# Nanobody substitutions against an RsbRD N-terminal domain

The nanobody covered a mostly helical surface of a bacterial RsbT co-antagonist protein RsbRD N-terminal domain-containing protein, where leucines lay among charged side chains beside a short loop. All structures and binding outcomes here were computed, not measured.

Target sequence: MKLAALLSQRKSPIVDRWLKLLFASYPPETQIFLKKEKDHFDNPVGYRISQGVKGLFEALLQEREAEEISACLDEIIRIRAIQDFSPSQALAFIFLLKNVIREELADELEEGHLSEEILELESRIDGLALLGFDVYMRRREKLYELRVDEVKNRVSGLLRRTGVTLSNP

Starting nanobody: QVQLQESGGGLVQPGGSLRLSCAASGFIFILSRMSWVRQAPGEGREWVSSIIIVNGRAYYADSVKGRFTIARDNVKNTLYLLMDSLKSDDTAVYYCARRDFSKGETSWGQGTQVTVSS

A model of the two together, with the target as the first chain:
Amino acid sequence: MKLAALLSQRKSPIVDRWLKLLFASYPPETQIFLKKEKDHFDNPVGYRISQGVKGLFEALLQEREAEEISACLDEIIRIRAIQDFSPSQALAFIFLLKNVIREELADELEEGHLSEEILELESRIDGLALLGFDVYMRRREKLYELRVDEVKNRVSGLLRRTGVTLSNP
Amino acid sequence: QVQLQESGGGLVQPGGSLRLSCAASGFIFILSRMSWVRQAPGEGREWVSSIIIVNGRAYYADSVKGRFTIARDNVKNTLYLLMDSLKSDDTAVYYCARRDFSKGETSWGQGTQVTVSS
């Protein structure tokens, strides 16, 4: 497809701009941490986020396995889920790609020959956001499971001291 | 591997109805645009309908507009074509199709025969 070739040709500027917008969406203290560690060569969190963003862009253009896409999403979204981002806050960065692409390819889109292709691409971005929501929920559910287990363990310990035993679930 | 398996075809009288199904696997359904395409004996393939899976937006060829409905079930990863008011001109093998966004290559099912005859 003609659009896919243009996107592949302009991958670096698109990914770089998308990544900058993603980092700008974090709280200021987190931005300082991520940028500072990146400058010191040993910023594995910032590097993993960068690789996740690159992998997501490639997955829009190429057939990729669901597990691979989920892993890319997870590199980005798990930090947001831990930091109590709402679902909308955690996923909003995915939709920014629509703006980045339209701005990067403004001249080519003005010609009008790509209008069906851009709509198809934007529907794929919408699909990525839905997959991202699955990843976000999985991370939040795991955190809640750990909290529920902790409460169960405290309650079980208290009840054993009083002679009451909780049944298996 | 992309796998597409059509079913639901058969012999029906003019004015009748059929529901075609296409079970899909081997790709991420929610990211896809899927289509029904038909081929009458001795003719080329004719696009019938397409759907954007994520939002359900549907498109139809003029020849079937108002009579056919494309649908999907995201839980079962299944594409449907509900065909009403069937005409003899609708006689064809109906294929489920999925196009790779980047390469533009189309994966096809085996097809299901629909025959509309008195």

Numbering is sequential along each chain and follows no antibody scheme. Each mutant was made from, and compared with, the incumbent, the best design up to that point.

## 1. Arg99 to Glu

Arg99, in the nanobody's CDR3, formed a salt bridge with target Glu120. Our calculations indicated that changing it to Glu strongly disfavored complex formation. No reliable binding mode emerged, plausibly because the charge reversal set two acids against each other.

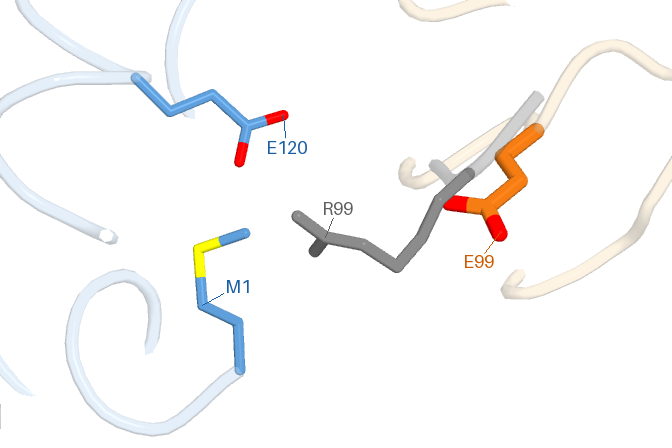
Arg99 to Glu near target Met1 and Glu120, with the old side chain gray, the new one orange and target residues blue. Throughout, dashed lines are the polar contacts of just the one model drawn; the discussion ignores those that don't recur across predictions.

## 2. Ile28 to Arg and Leu31 to Gly

In CDR1, Ile28 rested on target Ala66 and Ile69, while Leu31 covered target Arg124, Gly127, Leu128 and Leu131 and made a backbone hydrogen bond to Arg124. The pair was notable for severely impairing predicted binding. The mutant could not be placed with confidence. Lost hydrophobic packing was a likely cause, though neither substitution was tested alone.

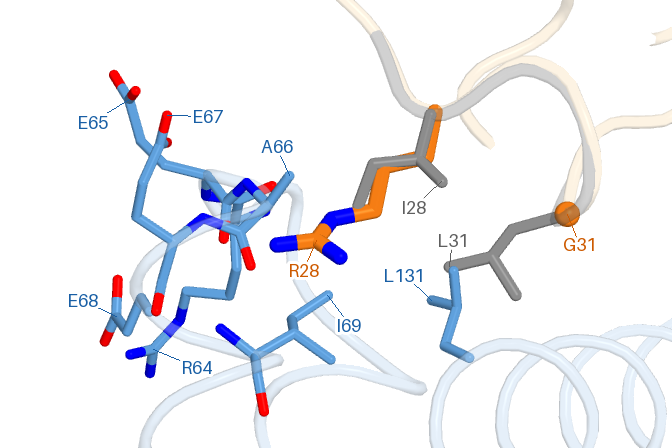
Ile28 to Arg and Leu31 to Gly, overlaid on the incumbent's pose near target Ala66, Ile69 and Leu131.

## 3. Val54 to Gly and Phe101 to Asn

Val54 in CDR2 touched target Ser123, Asp126, Gly127 and Leu130. Phe101 in CDR3 sat among target Met1, Leu61, Glu120, Leu121 and Arg124. In silico, replacing both lowered affinity sharply. No convincing complex formed, perhaps because removing one side chain and making the other small and polar cost too much nonpolar contact.

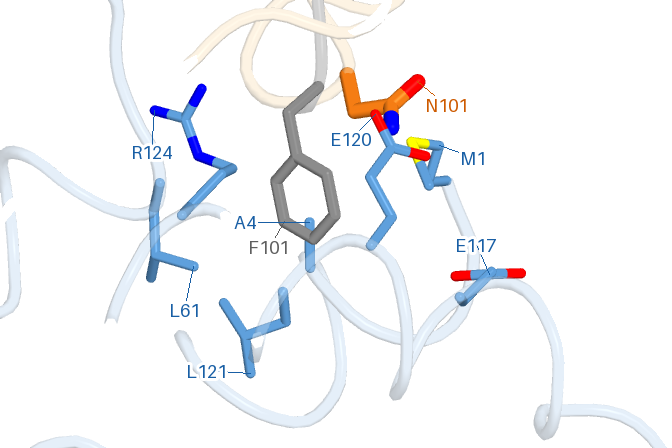
Phe101 to Asn, overlaid on the incumbent's pose near target Leu61, Leu121 and Arg124.

## 4. Ile28 to Phe and Leu31 to Tyr

Aromatic rings replaced Ile28, which touched target Ala66 and Ile69, and Leu31, which lay along the target helix from Arg124 to Leu131. Calculations indicated that this heavily disfavored the complex. The binding orientation was uncertain, and one or both rings may have been too bulky to fit.

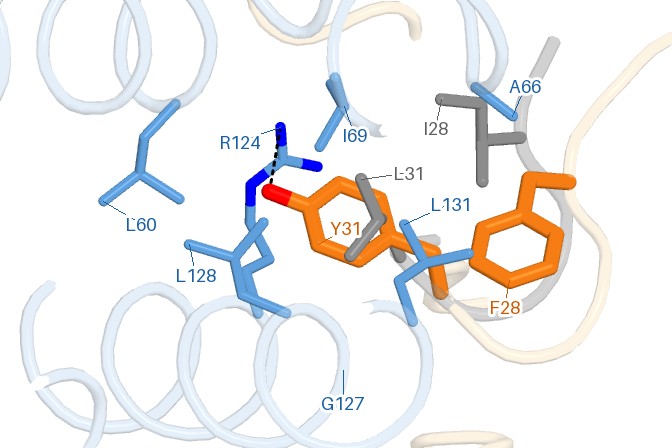
Ile28 to Phe and Leu31 to Tyr near target Ala66, Ile69, Arg124 and Leu128.

## 5. Arg99 to Pro and Ser102 to Val

In CDR3, Arg99 paired with target Glu120, and Ser102 touched target Leu61 and hydrogen-bonded to its backbone. These substitutions drew attention for a large loss of predicted binding. No dependable pose remained. Neither new side chain could supply the old polar interaction, and proline may also have distorted the loop.

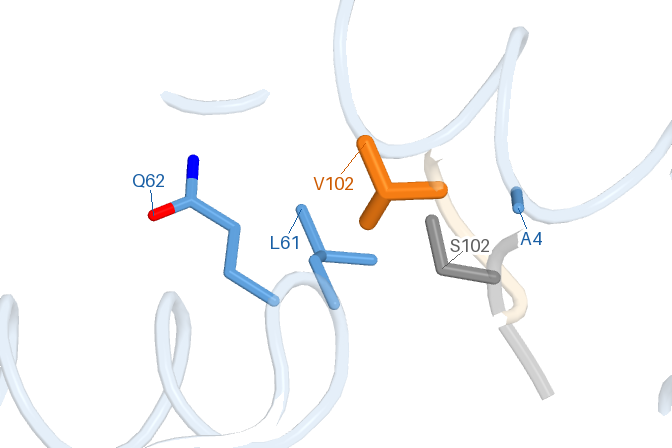
Ser102 to Val near target Ala4, Leu61 and Gln62.

## 6. Ile28 to Thr

Ile28, against target Ala66 and Ile69, became the smaller, polar Thr. In silico, this raised affinity, and the mutant became the incumbent. Thr28 kept both contacts, hydrogen-bonded to the backbone of target Arg64 and Ala66, and formed a backbone-to-backbone bond with Arg64. Nanobody Ile30 also reached target Gly127. A smaller branched side chain may have let CDR1 settle closer.

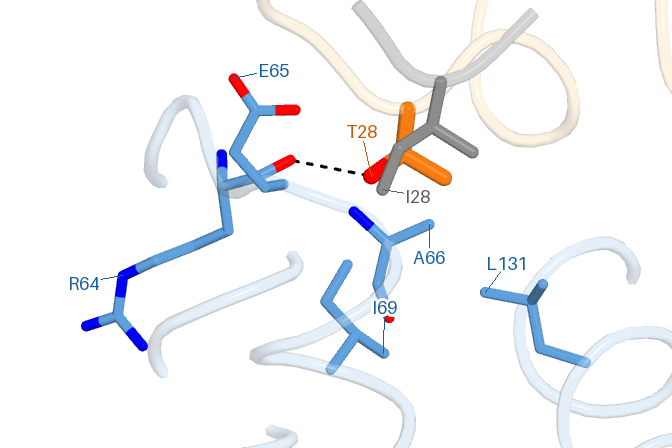
Ile28 to Thr near target Arg64, Ala66 and Ile69.

## 7. Lys103 to Thr

Lys103 in CDR3 only grazed target Met1. Our calculations indicated that Thr was roughly neutral toward complex formation, so the incumbent stayed. Thr103 made no lasting contact, suggesting that this peripheral position contributed little.

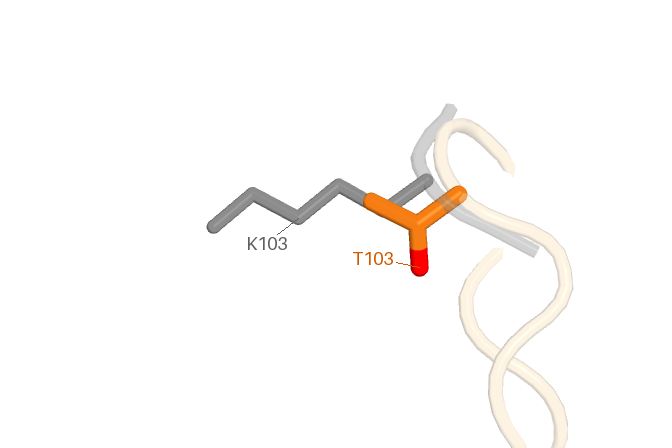
Lys103 to Thr, with no target residue close enough to draw.

## 8. Val54 to Ala

In the incumbent, Val54 lay against target Ser123, Asp126 and Leu130. Shortening it was instructive because predicted binding hardly moved, and the mutant was not adopted. Ala54 touched only target Asp126, so valine's extra contacts appeared dispensable.

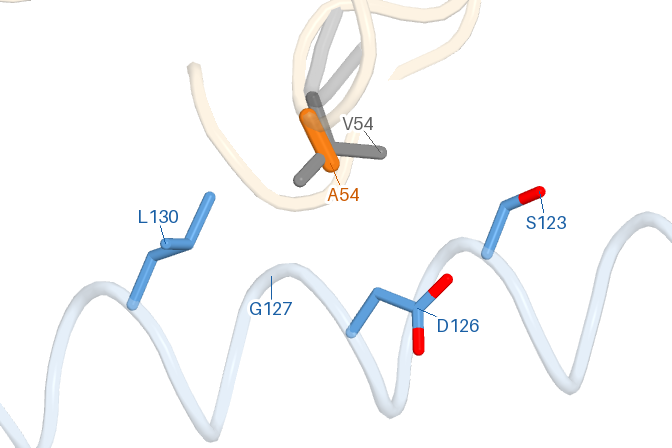
Val54 to Ala near target Ser123, Asp126 and Leu130.

## 9. Arg33 to Ala and Ile52 to Leu

Arg33 in CDR1 had no persistent target contact, and Ile52 in CDR2 just brushed target Ser123. In silico, the two substitutions lowered affinity. Ala33 met target Glu120 and Leu52 met target Ser123, but nanobody Thr28 lost its backbone-to-backbone bond with target Arg64, and nanobody Asp100 stopped packing against target Glu63. Removing a positive charge near Glu120 may have contributed.

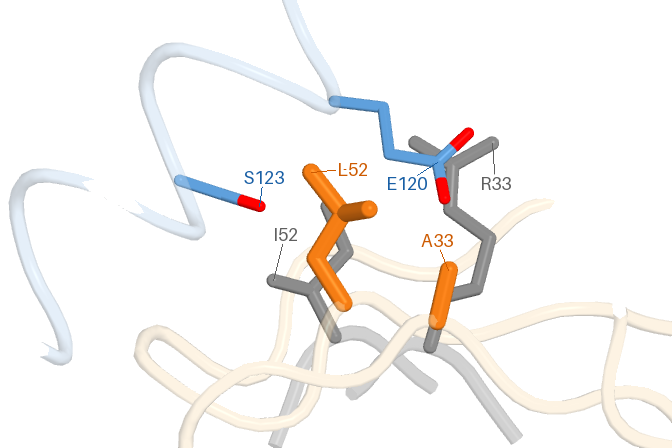
Arg33 to Ala and Ile52 to Leu near target Glu120 and Ser123.

## 10. Ile52 to Leu and Val54 to Ala

Ile52 skimmed target Ser123, while Val54 contacted target Ser123, Asp126 and Leu130. Calculations indicated that changing both favored complex formation, and both substitutions joined Thr28 in the incumbent.

Leu52 packed against target Glu120 and Ser123, Ala54 against target Asp126, and nanobody Arg33 now leaned on Glu120. Thr28 lost its backbone-to-backbone bond with target Arg64, and nanobody Phe101 left target Leu61. Since Ala54 alone had been neutral, Leu52 probably helped, perhaps only with Arg33 retained or a smaller neighbor at position 54.

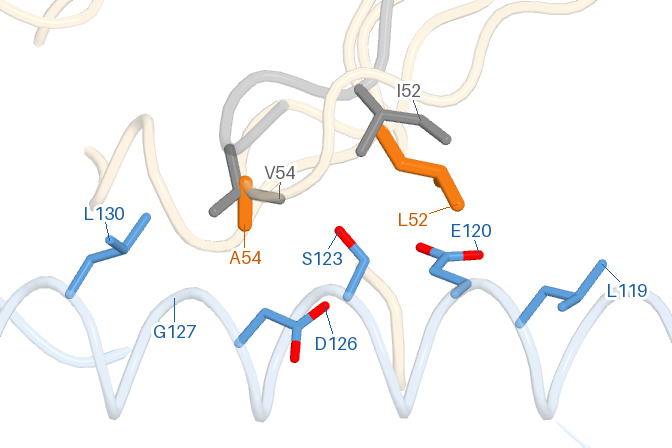
Ile52 to Leu and Val54 to Ala near target Glu120, Ser123 and Asp126.

## 11. Arg57 to Leu

Arg57 in CDR2 made glancing contact with target Leu119. The substitution was informative in leaving predicted binding about level, and the incumbent stood. Leu57 touched Leu119 just as lightly, apparently too distant for useful hydrophobic packing.

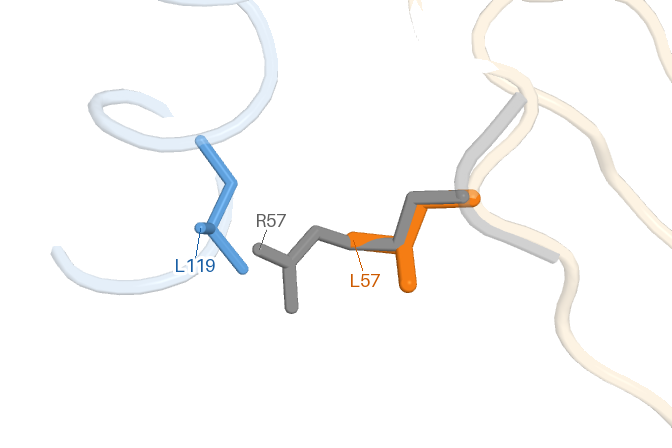
Arg57 to Leu near target Leu119.

## 12. Arg33 to Gln and Ser102 to Asp

Arg33 now packed against target Glu120 and formed a salt bridge with it, while Ser102 hydrogen-bonded to the backbone of target Leu61. In silico, replacing both greatly reduced affinity. No trustworthy pose was found. Gln lacks the charge for a salt bridge and Asp lacks serine's hydroxyl donor, so either loss could have been responsible.

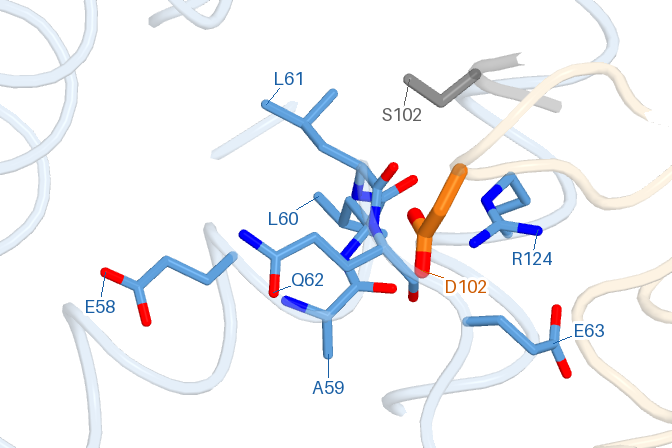
Ser102 to Asp, overlaid on the incumbent's pose near target Glu58, Leu61 and Glu63.

## 13. Thr28 to Val and Ser32 to Ala

Thr28 touched target Ala66 and Ile69 and hydrogen-bonded to the backbone of target Arg64 and Ala66. Ser32, also in CDR1, had no stable contact. Our calculations indicated that the pair favored complex formation, and this mutant became the incumbent.

Val28 touched only target Ala66, and Ala32 still had no steady partner. The contacts did not explain the gain, and neither substitution was isolated, but threonine's hydrogen bonds were evidently not essential.

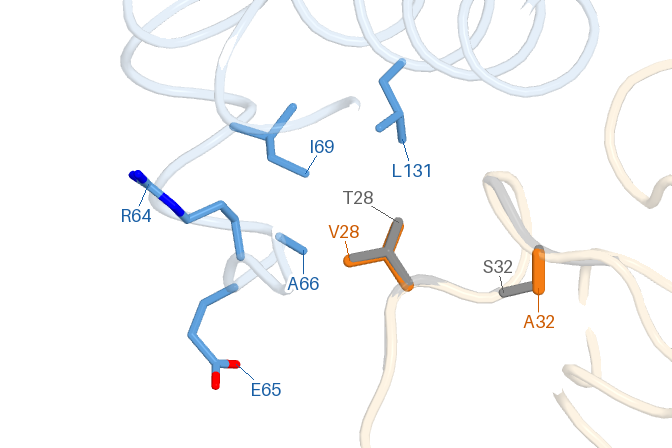
Thr28 to Val and Ser32 to Ala, with target Arg64, Ala66 and Ile69.

## 14. Leu31 to Lys and Arg33 to Glu

Leu31 lay on target Arg124, Gly127 and Leu128, with a backbone hydrogen bond to Arg124, and Arg33 paired with target Glu120. The mutant was of interest for a steep fall in predicted binding. Its placement was unresolved. Each new charge would have faced a like charge on the target, Lys near Arg124 and Glu near Glu120, making repulsion a plausible cause.

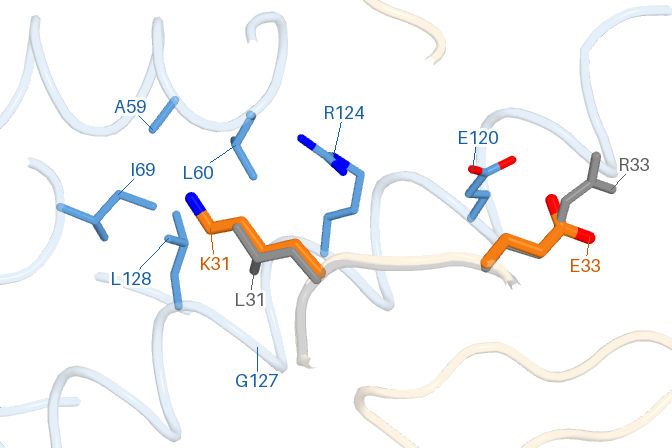
Leu31 to Lys and Arg33 to Glu, overlaid on the incumbent's pose near target Glu120, Arg124 and Leu128.

## 15. Ala54 to Ile and Ser102 to Glu

Ala54 touched target Asp126, and Ser102 rested on target Leu61 and hydrogen-bonded to its backbone. In silico, enlarging both lowered affinity substantially.

Ile54 reached target Ser123, Asp126, Gly127 and Leu130. Glu102 touched target Ala4 and Leu61, hydrogen-bonded to target Ser8 and made a backbone-to-backbone bond with Leu61. These added contacts did not account for the loss, though partly burying an acid may have been costly.

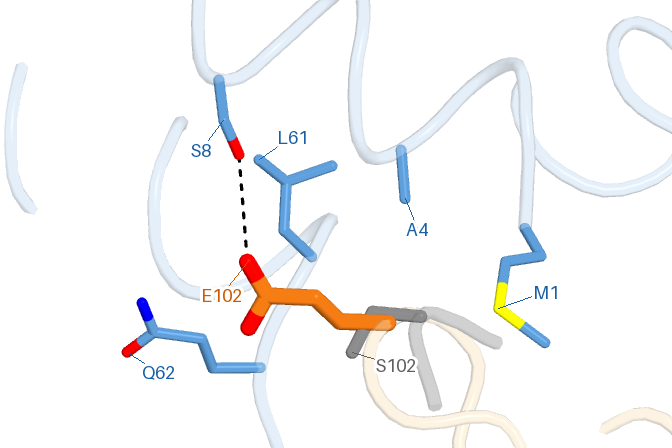
Ser102 to Glu near target Ala4, Ser8 and Leu61.

## The overall best design

Mutant 13 was the best overall, with far better predicted binding than the starting nanobody. Its net substitutions were Ile28 to Val, Ser32 to Ala, Ile52 to Leu and Val54 to Ala.

Final nanobody: QVQLQESGGGLVQPGGSLRLSCAASGFVFILARMSWVRQAPGEGREWVSSILIANGRAYYADSVKGRFTIARDNVKNTLYLLMDSLKSDDTAVYYCARRDFSKGETSWGQGTQVTVSS

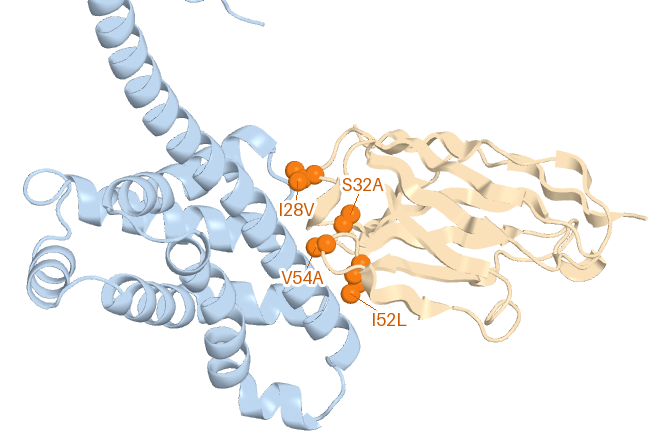
The final complex, with the target pale blue, the nanobody pale orange and side chains that differ from the start as orange spheres.

## What this target wants from a binder

The predictions favored designs that kept nonpolar Ile30, Leu31 and Phe101 against the target helix spanning Glu120 to Leu131. Around that core, nanobody Arg33 paired with target Glu120, nanobody Arg98 with target Glu63, and the small, polar Ser102 bonded to the backbone of target Leu61. Ile30 and Arg98 were never varied, and positions 31, 33, 101 and 102 changed only in double mutants, so their individual roles were inferred.

Elsewhere on the nanobody, the predictions favored a small branched residue at position 28 (Thr, or Val together with Ala32) and Leu52 alongside Ala54. The substitutions at 57 and 103 made little difference.

The predictions argued against Glu at nanobody position 99. They also disfavored combinations that replaced Leu31, Arg33, Arg99 or Phe101, put a bulky residue at 28, or placed Val or an acid at 102. More contacts did not reliably mean better predicted binding.